Biochemist: The target is a maleylpyruvate isomerase family mycothiol-dependent enzyme from Arthrobacter, or possibly one domain of it: MIEHLIREVSAGLAVAGEDLKATVKGIDDSSFGEPTALPGWSRAHVVAHAEGISRAMQRQVEHATQGNLIELYDGGYEGRVQAIEARAQRPAAEQKEALVAAVDAAVGAFENARDQWEAKVSFRNGTVYDAALALWRELVIHASDLDAGTTTRDWSDRFCHYLIDFLAARVPQGTVLKLQPMGEEAITVQAPGSDDTSEAAHTVVVTGALQDIAAWLAGREPVGGLEATDAAEDADTVDLPELGPWPAAVSPQ

The starting minibinder is: RRRRRRRRRRREAQEALEELKEEYGPEELYRLFDNMSYEELMEEFGDDPAFRIAIIAIFQYHYI

In silico complex, binder last:
């Protein structure tokens, strides 16, 4: 059972790595400074971050296989912004080469260690498996964030289902989402630890393509439309609920 | 229509982030985000509308 999940995530990482590299290679060097939908980040910043997190995750898995726990970033997170800014100022050709090398090294490190994905890492007090999932999110989502030919509609069905489960933590207290992806069974999500006996709970039905639902939960603009209806009120149309923070948000260490 | 509303929200987030960077400096501002949880930041700074908008945006886009 766990072996199957490891193979699935490992294959997902390999595909996501190839897709991100191809997306980055396709960006004209002269357009590397163009803004993205991510506030404060140009394409160069997205690429710089993807390089940095790939290198950090490579270190996590390699040290974990030796029984060592290390911090995700040397010197903590205070230098993360400075590293992103410094990397983003390099010539685009250098950024592209560094990204390719960092992604290849990280994906290779997880593949080489696939018998040891239960080893502990410091990242979120988890395992190599949890770090692999995090890298999968980084590679897939940031490929679409680059706004360079890859969109959220390119996300695989399997990734979307994983992401929906992971982002259930964003559902506000007192809300239950009934997600109705076109052509699939409904998926019910609510924040972990929610009390099912709460009298304040409301069910909102969200209907659309699987990828559009996942994009919305991820805070990314869906390509297609979504329809939200209140299950308790004659199926009246309502606004999509406001979502809480990402569960992967970096905590102080 | 929902696309237009989300585009407006992103514009507001960009403006709030730029205002905070100018007021505090980017080094100090991101040091706060790197060392405090979402809940701590909202408790400490969430009464300031610009700070609240920036916290929501940062934890939606920059930390995945």
């Amino acid at each position: 059972m766990i072996e199957h999940l490891i193979r699935e995530v490992s294959a997902g990482l390999a595909v996501a790595g190839e897709d991100l590299k191809a997306t980055v290679k396709g960006i004209d060097d002269s357009s590397f400074g163009e803004p993205t939908a991510l506030p404060g980040w140009s394409r160069a910043h997205v690429v710089a971050h993807a390089e940095g997190i790939s290198r950090a995750m490579q270190r996590q898995v390699e040290h974990a296989t030796q029984g060592n726990l290390i911090e995700l970033y040397d010197g903590g997170y205070e230098g993360r912004v400075q590293a992103i800014e410094a990397r983003a100022q390099r010539p685009a050709a250098e950024q592209k080469e560094a990204l390719v090398a960092a992604v290849d090294a990280a994906v290779g490190a997880f593949e080489n260690a696939r018998d040891q994905w239960e080893a502990k890492v410091s990242f979120r007090n988890g395992t190599v498996y949890d770090a692999a999932l995090a890298l999968w999110r980084e590679l897939v989502i940031h490929a679409s964030d680059l706004d360079a030919g890859t969109t959220t509609r390119d996300w695989s069905d399997r990734f979307c289902h994983y992401l929906i489960d992971f982002l259930a933590a964003r559902v506000p207290q007192g809300t239950v989402l009934k997600l109705q992806p076109m052509g699939e069974e409904a998926i019910t999500v609510q924040a972990p630890g929610s009390d099912d006996t709460s009298e304040a709970a409301h069910t909102v039905v969200v209907t659309g393509a699987l990828q559009d639902i996942a994009a919305w939960l991820a805070g990314r603009e869906p390509v297609g439309g979504l329809e939200a209806t209140d299950a308790a009120e004659d199926a009246d149309t309502v606004d999509l609920p406001e979502l809480g923070p990402w569960p992967a948000a970096v905590s102080p260490q | 229509r929902r696309r237009r509303r989300r585009r407006r929200r992103r514009r507001e987030a960009q403006e709030a982030l730029e205002e905070l960077k100018e007021e505090y400096g980017p080094e100090e501002l991101y040091r706060l985000f790197d060392n405090m949880s979402y809940e701590e930041l909202m408790e400490e700074f969430g009464d300031d509308p610009a700070f609240r908008i920036a916290i929501i945006a940062i934890f939606q886009y920059h930390y995945i």

Structural biologist: All the structures and binding effects we discuss are computed predictions, not laboratory measurements.

Biochemist: What happens with histidine in place of Arg3 and leucine in place of Tyr30? The original binder residues touch the target's Glu221 and Val81, respectively.

Structural biologist: Predicted affinity falls, so we keep the starting design as the baseline. The candidate has no reliable placement, and its contacts can't explain why.

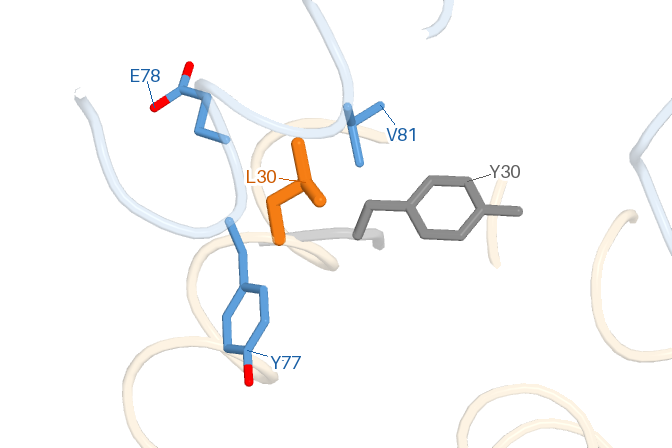
Leucine in place of Tyr30 near the target's Tyr77, Glu78 and Val81, with the old side chain gray, the new one orange and target residues blue. Dashes in these pictures mark polar contacts in a single prediction; only those that persist from model to model count as bonds in the text.

Biochemist: And alanine in place of both Arg31 and Tyr63? The arginine has no stable contact, and the tyrosine only grazes the target around Arg80 and Trp246.

Structural biologist: Predicted binding is about the same, and the baseline stays. The placement is uncertain, though neither side chain had much contact to lose.

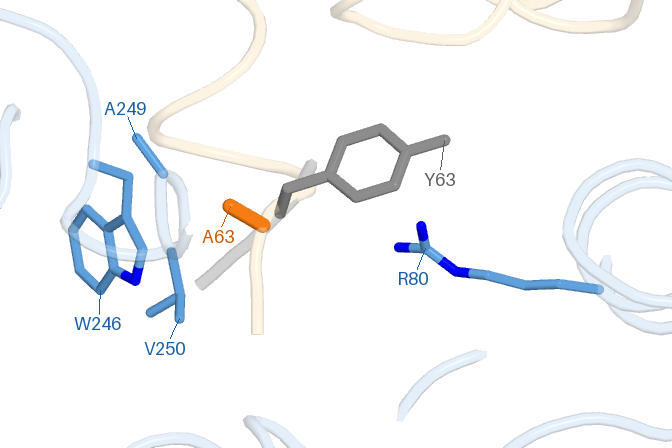
Alanine in place of Tyr63, with the target's Arg80, Trp246, Ala249 and Val250.

Biochemist: What about glycine in place of His62, in the binder's fourth helix? The histidine touches the target's Trp41 and hydrogen-bonds with Pro39 and Arg80.

Structural biologist: Predicted affinity hardly moves, so the baseline stands. With no dependable pose, that is weak evidence that the histidine is dispensable.

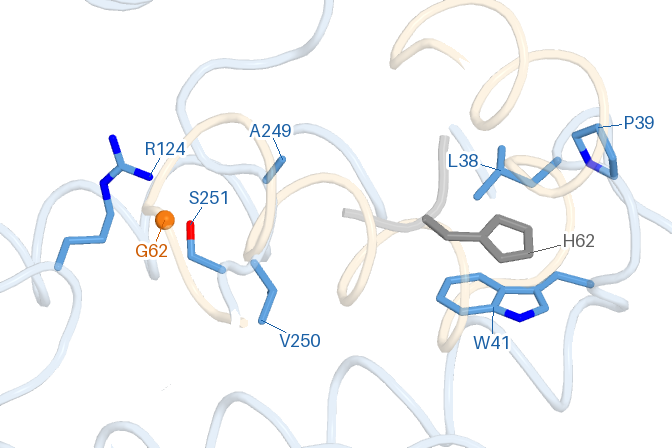
Glycine in place of His62, overlaid on the earlier pose, near the target's Leu38, Pro39 and Trp41.

Biochemist: Take phenylalanine in place of Arg6, whose side chain reaches from the first helix to hydrogen-bond to the target's Gly219 backbone.

Structural biologist: This is predicted to improve binding and becomes the baseline. The ring lies against the target's Trp216, Arg220, Glu221 and Pro222, probably offering broader packing than arginine. The binder's Arg2 and Arg3 gain hydrogen bonds to the target's backbone, and its Arg7 a salt bridge with the target's Glu221.

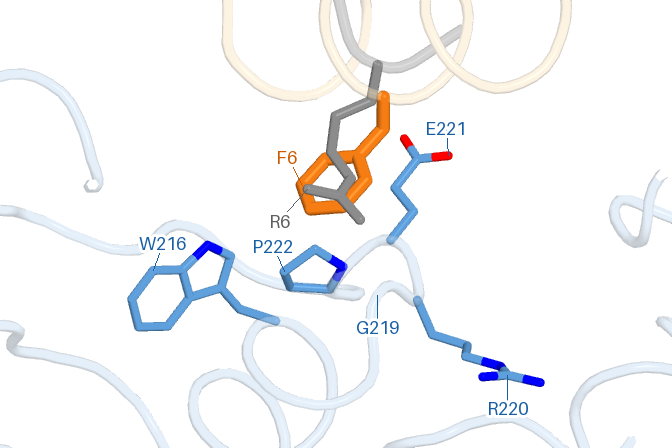
Phenylalanine in place of Arg6, with the target's Trp216 and Gly219 to Pro222.

Biochemist: Now lysine in place of Arg3, isoleucine in place of Glu27, and threonine in place of both Arg31 and Asn35. Only Arg3 has steady contacts, a salt bridge to the target's Glu221 and a hydrogen bond to its Val223 backbone.

Structural biologist: Predicted affinity rises, and all four carry forward. The pose shifts and the lysine makes only light contact, but Ile27 meets the target's Val81 and Gln82, Thr31 its Glu78, and Thr35 its Tyr77. The binder's Phe59 and Gln60 also gain hydrogen bonds with the target's Trp246. Wider helix-to-helix packing may help, though no single substitution can take the credit.

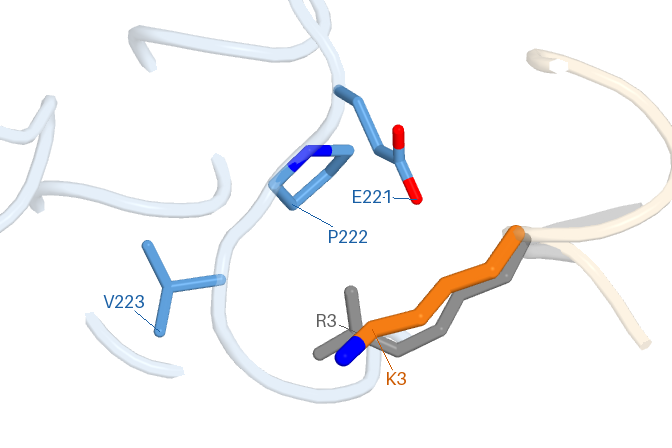
Lysine in place of Arg3, beside the target's Glu221, Pro222 and Val223.

Biochemist: How about histidine in place of Arg9 and leucine in place of Phe59? Arg9 forms a salt bridge with the target's Glu242, while Phe59 rests on its Pro245 and bonds backbone to backbone with its Trp246.

Structural biologist: The pair is predicted to impair binding, and we drop it. The mostly uncharged histidine loses the salt bridge, and leucine only brushes the target's Pro245 and Trp246. Either loss could matter.

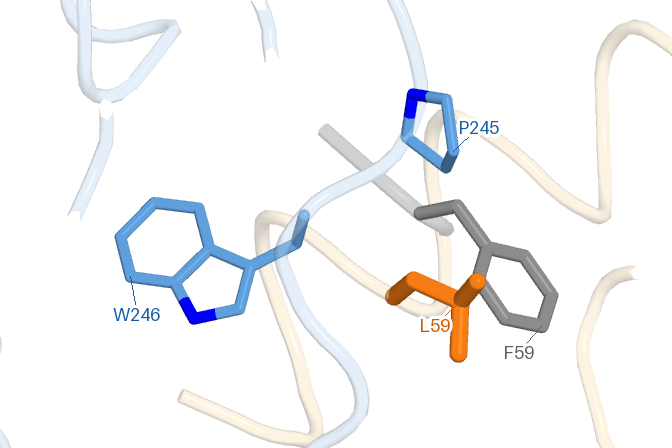
Leucine in place of Phe59, beside the target's Pro245 and Trp246.

Biochemist: Suppose we have asparagine in place of that same Phe59, and valine in place of Tyr63, which has no steady partner.

Structural biologist: Predicted affinity falls, so the baseline holds. Asparagine still touches the target's Pro245 and hydrogen-bonds with its Trp246, while valine reaches its Trp41, His49 and His142. Those contacts don't account for the decline.

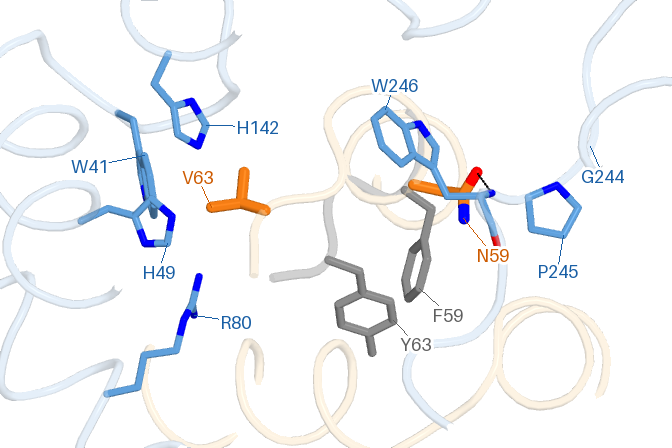
Valine in place of Tyr63 and asparagine in place of Phe59, near the target's Trp41, His49, His142, Pro245 and Trp246.

Biochemist: What of histidine in place of Arg9, the partner of the target's Glu242, together with lysine in place of Ala57, which grazes its Pro39?

Structural biologist: Predicted affinity falls sharply, and neither is kept. No trustworthy pose emerges. A long, charged lysine might crowd the target's loop, but its effect can't be separated from the histidine's.

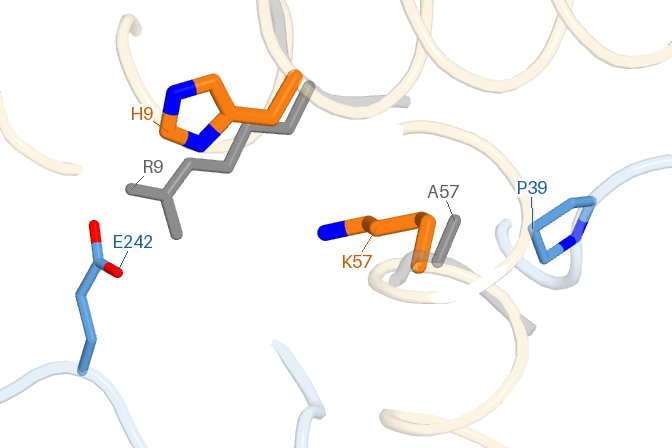
Histidine in place of Arg9 and lysine in place of Ala57, with the target's Pro39 and Glu242.

Biochemist: And valine in place of the loosely placed Tyr63, on its own?

Structural biologist: It is predicted to impair binding, so tyrosine stays. Valine contacts the target's Arg137, Glu138, Ile141 and Trp246, a site the binder's Ile64 occupies in the starting design. Perhaps the two compete.

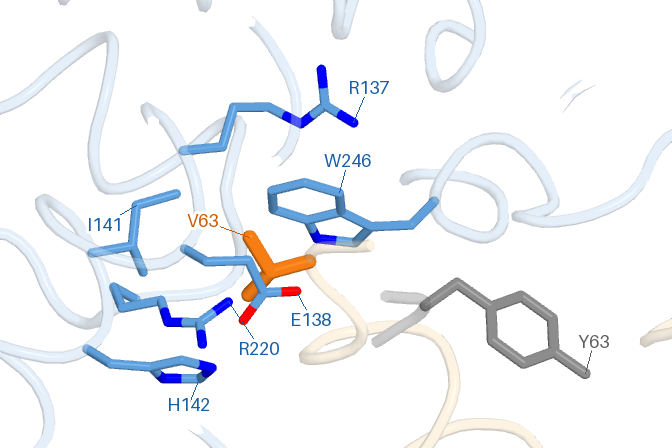
Valine in place of Tyr63, with the old binder overlaid on the new pose, near the target's Arg137, Glu138, Ile141 and Trp246.

Biochemist: Consider histidine in place of Phe6 and leucine in place of Tyr30. Phe6 covers the target's Arg220 to Pro222, and Tyr30 touches its Val81.

Structural biologist: Predicted affinity falls, leaving the baseline as it is. Leucine keeps its contact, but histidine retains only the target's Glu221. A smaller, more polar ring may cover that loop poorly, though leucine could contribute too.

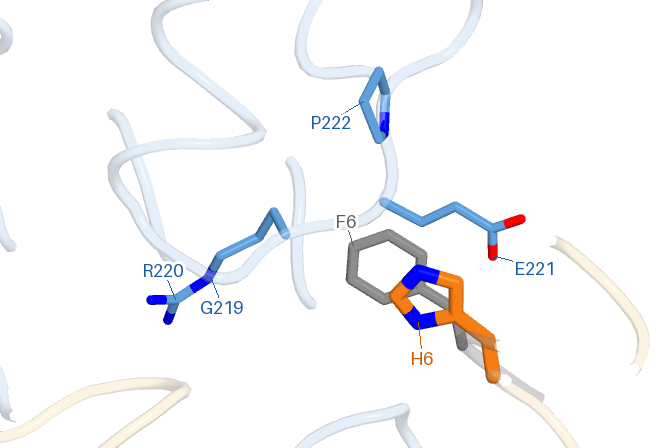
Histidine in place of Phe6, with the target's Gly219 to Pro222.

Biochemist: What about phenylalanine in place of Tyr30, against the target's Val81, and arginine in place of Met36, a loop residue without steady contacts?

Structural biologist: Predicted affinity rises, making this the baseline. Phenylalanine stays on the target's Val81, arginine finds no partner, and the binder's Gln60, Tyr61 and His62 gain packing while Thr35 and Phe59 lose some. Shedding the hydroxyl may suit a nonpolar neighbor, but the substitutions aren't separated.

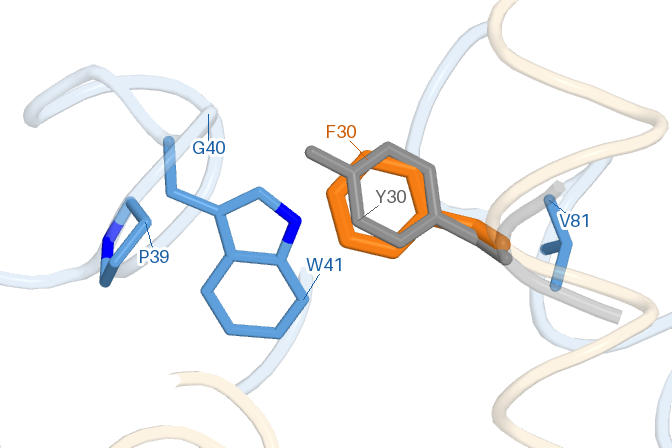
Phenylalanine in place of Tyr30, with the target's Pro39, Gly40, Trp41 and Val81.

Biochemist: Here is valine in place of Leu17, leucine in place of Phe30, glutamate in place of Asp34 and asparagine in place of His62. On the target, the originals respectively contact Pro39, Val81, Tyr77 with Arg80, and the loop around Pro39.

Structural biologist: The set is predicted to impair binding severely and is discarded. The first three keep their partners, including the salt bridge from position 34 to the target's Arg80. Asparagine leaves the loop for the target's Trp246, making it a suspect, though an unproven one.

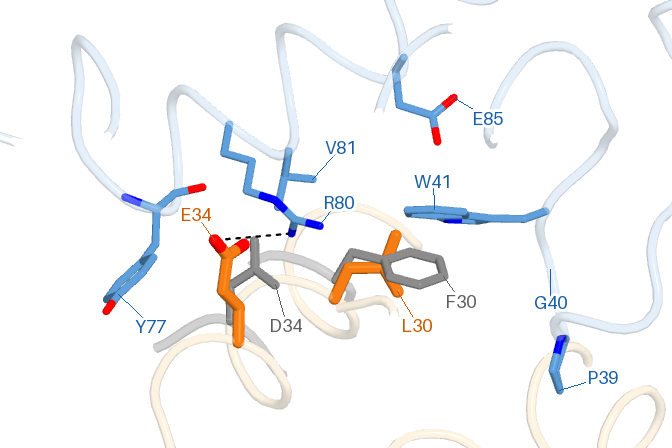
Glutamate in place of Asp34 and leucine in place of Phe30, near the target's Tyr77, Arg80 and Val81.

Biochemist: And methionine in place of Tyr63, which now skims the target's Arg80, Trp246 and Gln253?

Structural biologist: Predicted affinity falls, and tyrosine remains. Like the lone valine, methionine reaches the target's Glu138 and Ile141, and here the binder's Gln60 and Tyr61 lose contacts. Drawing position 63 inward may disturb its neighbors.

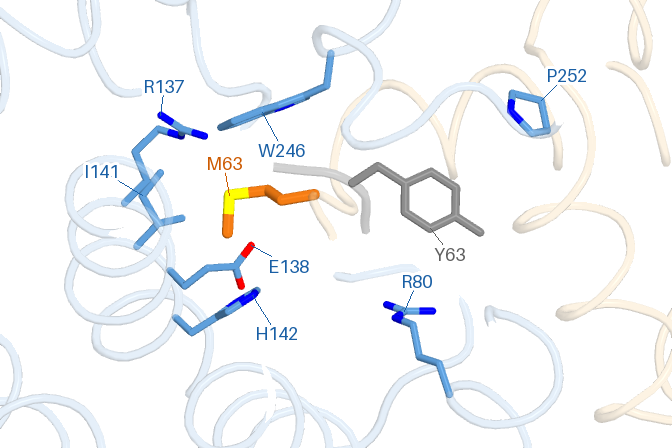
Methionine in place of Tyr63, near the target's Glu138, Ile141, His142 and Trp246.

Biochemist: What happens with tyrosine in place of Arg7 and leucine in place of Phe33? Arg7 pairs with the target's Glu221, while Phe33 has no regular target contact.

Structural biologist: Predicted affinity drops steeply, so we keep neither. Neither new residue engages the target, and the binder's Lys3 loses a hydrogen bond to the target's Val223. The missing salt bridge is a plausible cause, although leucine might also unsettle the binder's fold.

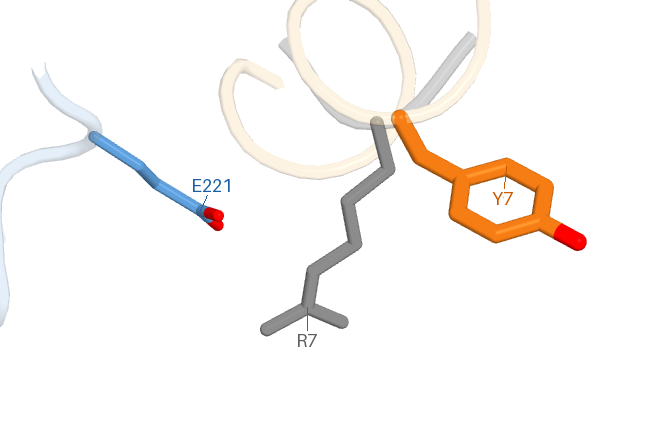
Tyrosine in place of Arg7, with the target's Glu221.

Biochemist: How does glycine in place of His62 fare on this baseline? The histidine lies against the target's Leu38, Pro39 and Trp41, hydrogen-bonding to the Pro39 backbone.

Structural biologist: Here it is predicted to impair binding greatly, and histidine stays. Glycine loses those contacts, only grazing the target's Glu138 and Trp246, and may loosen the helix. Since the same substitution looked neutral earlier, the histidine's value seems to depend on the surrounding interface.

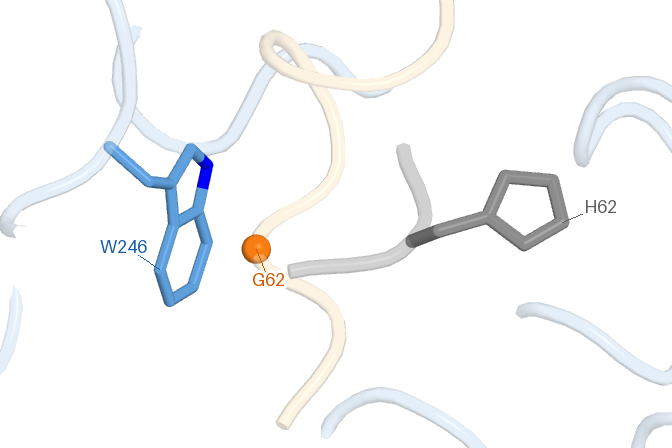
Glycine in place of His62, with the old binder overlaid on the new pose, near the target's Trp246.

Biochemist: And phenylalanine in place of Ile64? This terminal residue sits against the target's Glu138, Ile141, His142 and Trp246, with its backbone hydrogen-bonded to the target's Arg137.

Structural biologist: Predicted affinity falls, so isoleucine is retained. Of those partners phenylalanine keeps only Glu138, and its backbone bonds to the target's Arg80 instead. The ring is probably too bulky for the site.

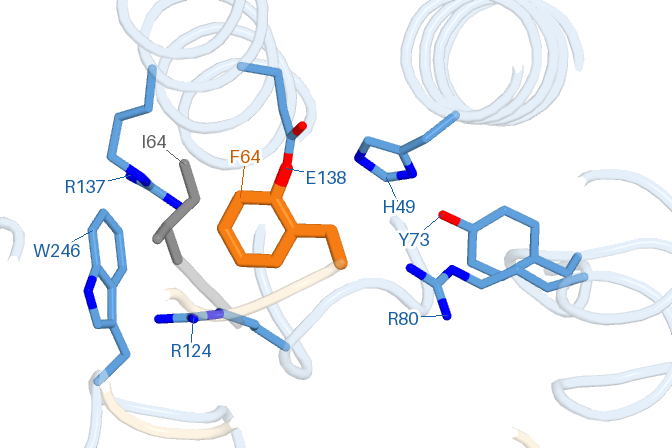
Phenylalanine in place of Ile64, with the old binder overlaid on the new pose, near the target's Arg80, Arg137, Glu138 and Trp246.

Biochemist: What about phenylalanine in place of Leu17 and asparagine in place of Gln60? Leu17 touches the target's Pro39, while Gln60 touches its Gly219 and hydrogen-bonds with its Arg170, Arg220 and Trp246.

Structural biologist: Together they are predicted to improve binding, and both are adopted. Phenylalanine stays on the target's Pro39, and asparagine keeps glutamine's bonds while adding one to the target's Gly219 backbone. Ring-on-proline packing, a better-fitting short amide, or both could be responsible.

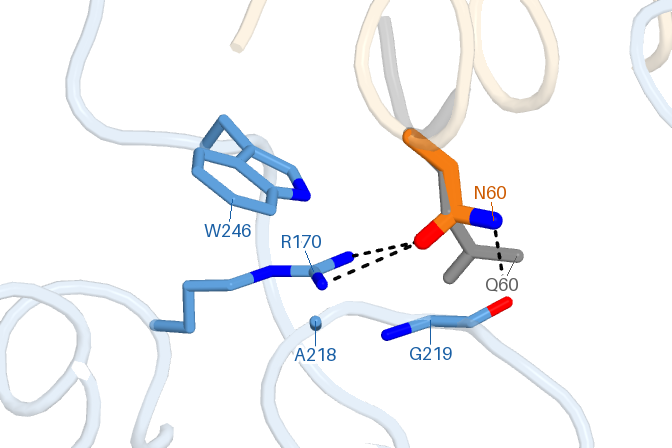
Asparagine in place of Gln60, with the target's Arg170, Ala218, Gly219 and Trp246.

Biochemist: Which design is best overall?

Structural biologist: That candidate, with a confidently modelled interface and predicted binding far better than at the start: RRKRRFRRRRREAQEAFEELKEEYGPIELFTLFDTRSYEELMEEFGDDPAFRIAIIAIFNYHYI

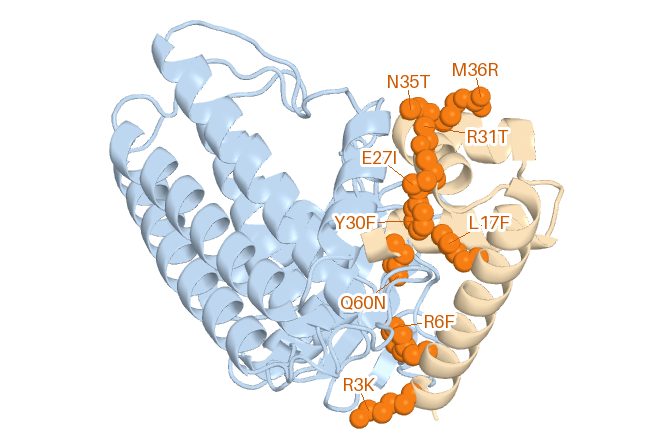
The final complex, with the target pale blue, the binder pale orange and side chains that differ from the start as orange spheres.

Biochemist: So what does this target want from a binder?

Structural biologist: The predictions favor phenylalanine at binder position 6, against the target's Arg220 to Pro222, with arginines at 5, 7 and 9 facing its acidic Asp239, Glu221 and Glu242. The best design also sets Phe17 on the target's Pro39, Ile27 and Phe30 on its Val81, and Asp34 against its Arg80, though these aren't assessed singly.

At the binder's C-terminal end, they favor an aromatic at 59 on the target's Pro245, a short amide at 60 bonding to its Arg170 and Gly219, and Tyr61 and His62 along its Pro39 loop. A branched aliphatic at 64 suits the site by the target's Ile141 and Trp246.

They disfavor glycine at 62 in the developed interface, valine or methionine at 63, and phenylalanine at 64. Replacing Arg7 or Arg9, or putting leucine at 30, also looks unfavorable, but only ever alongside other substitutions.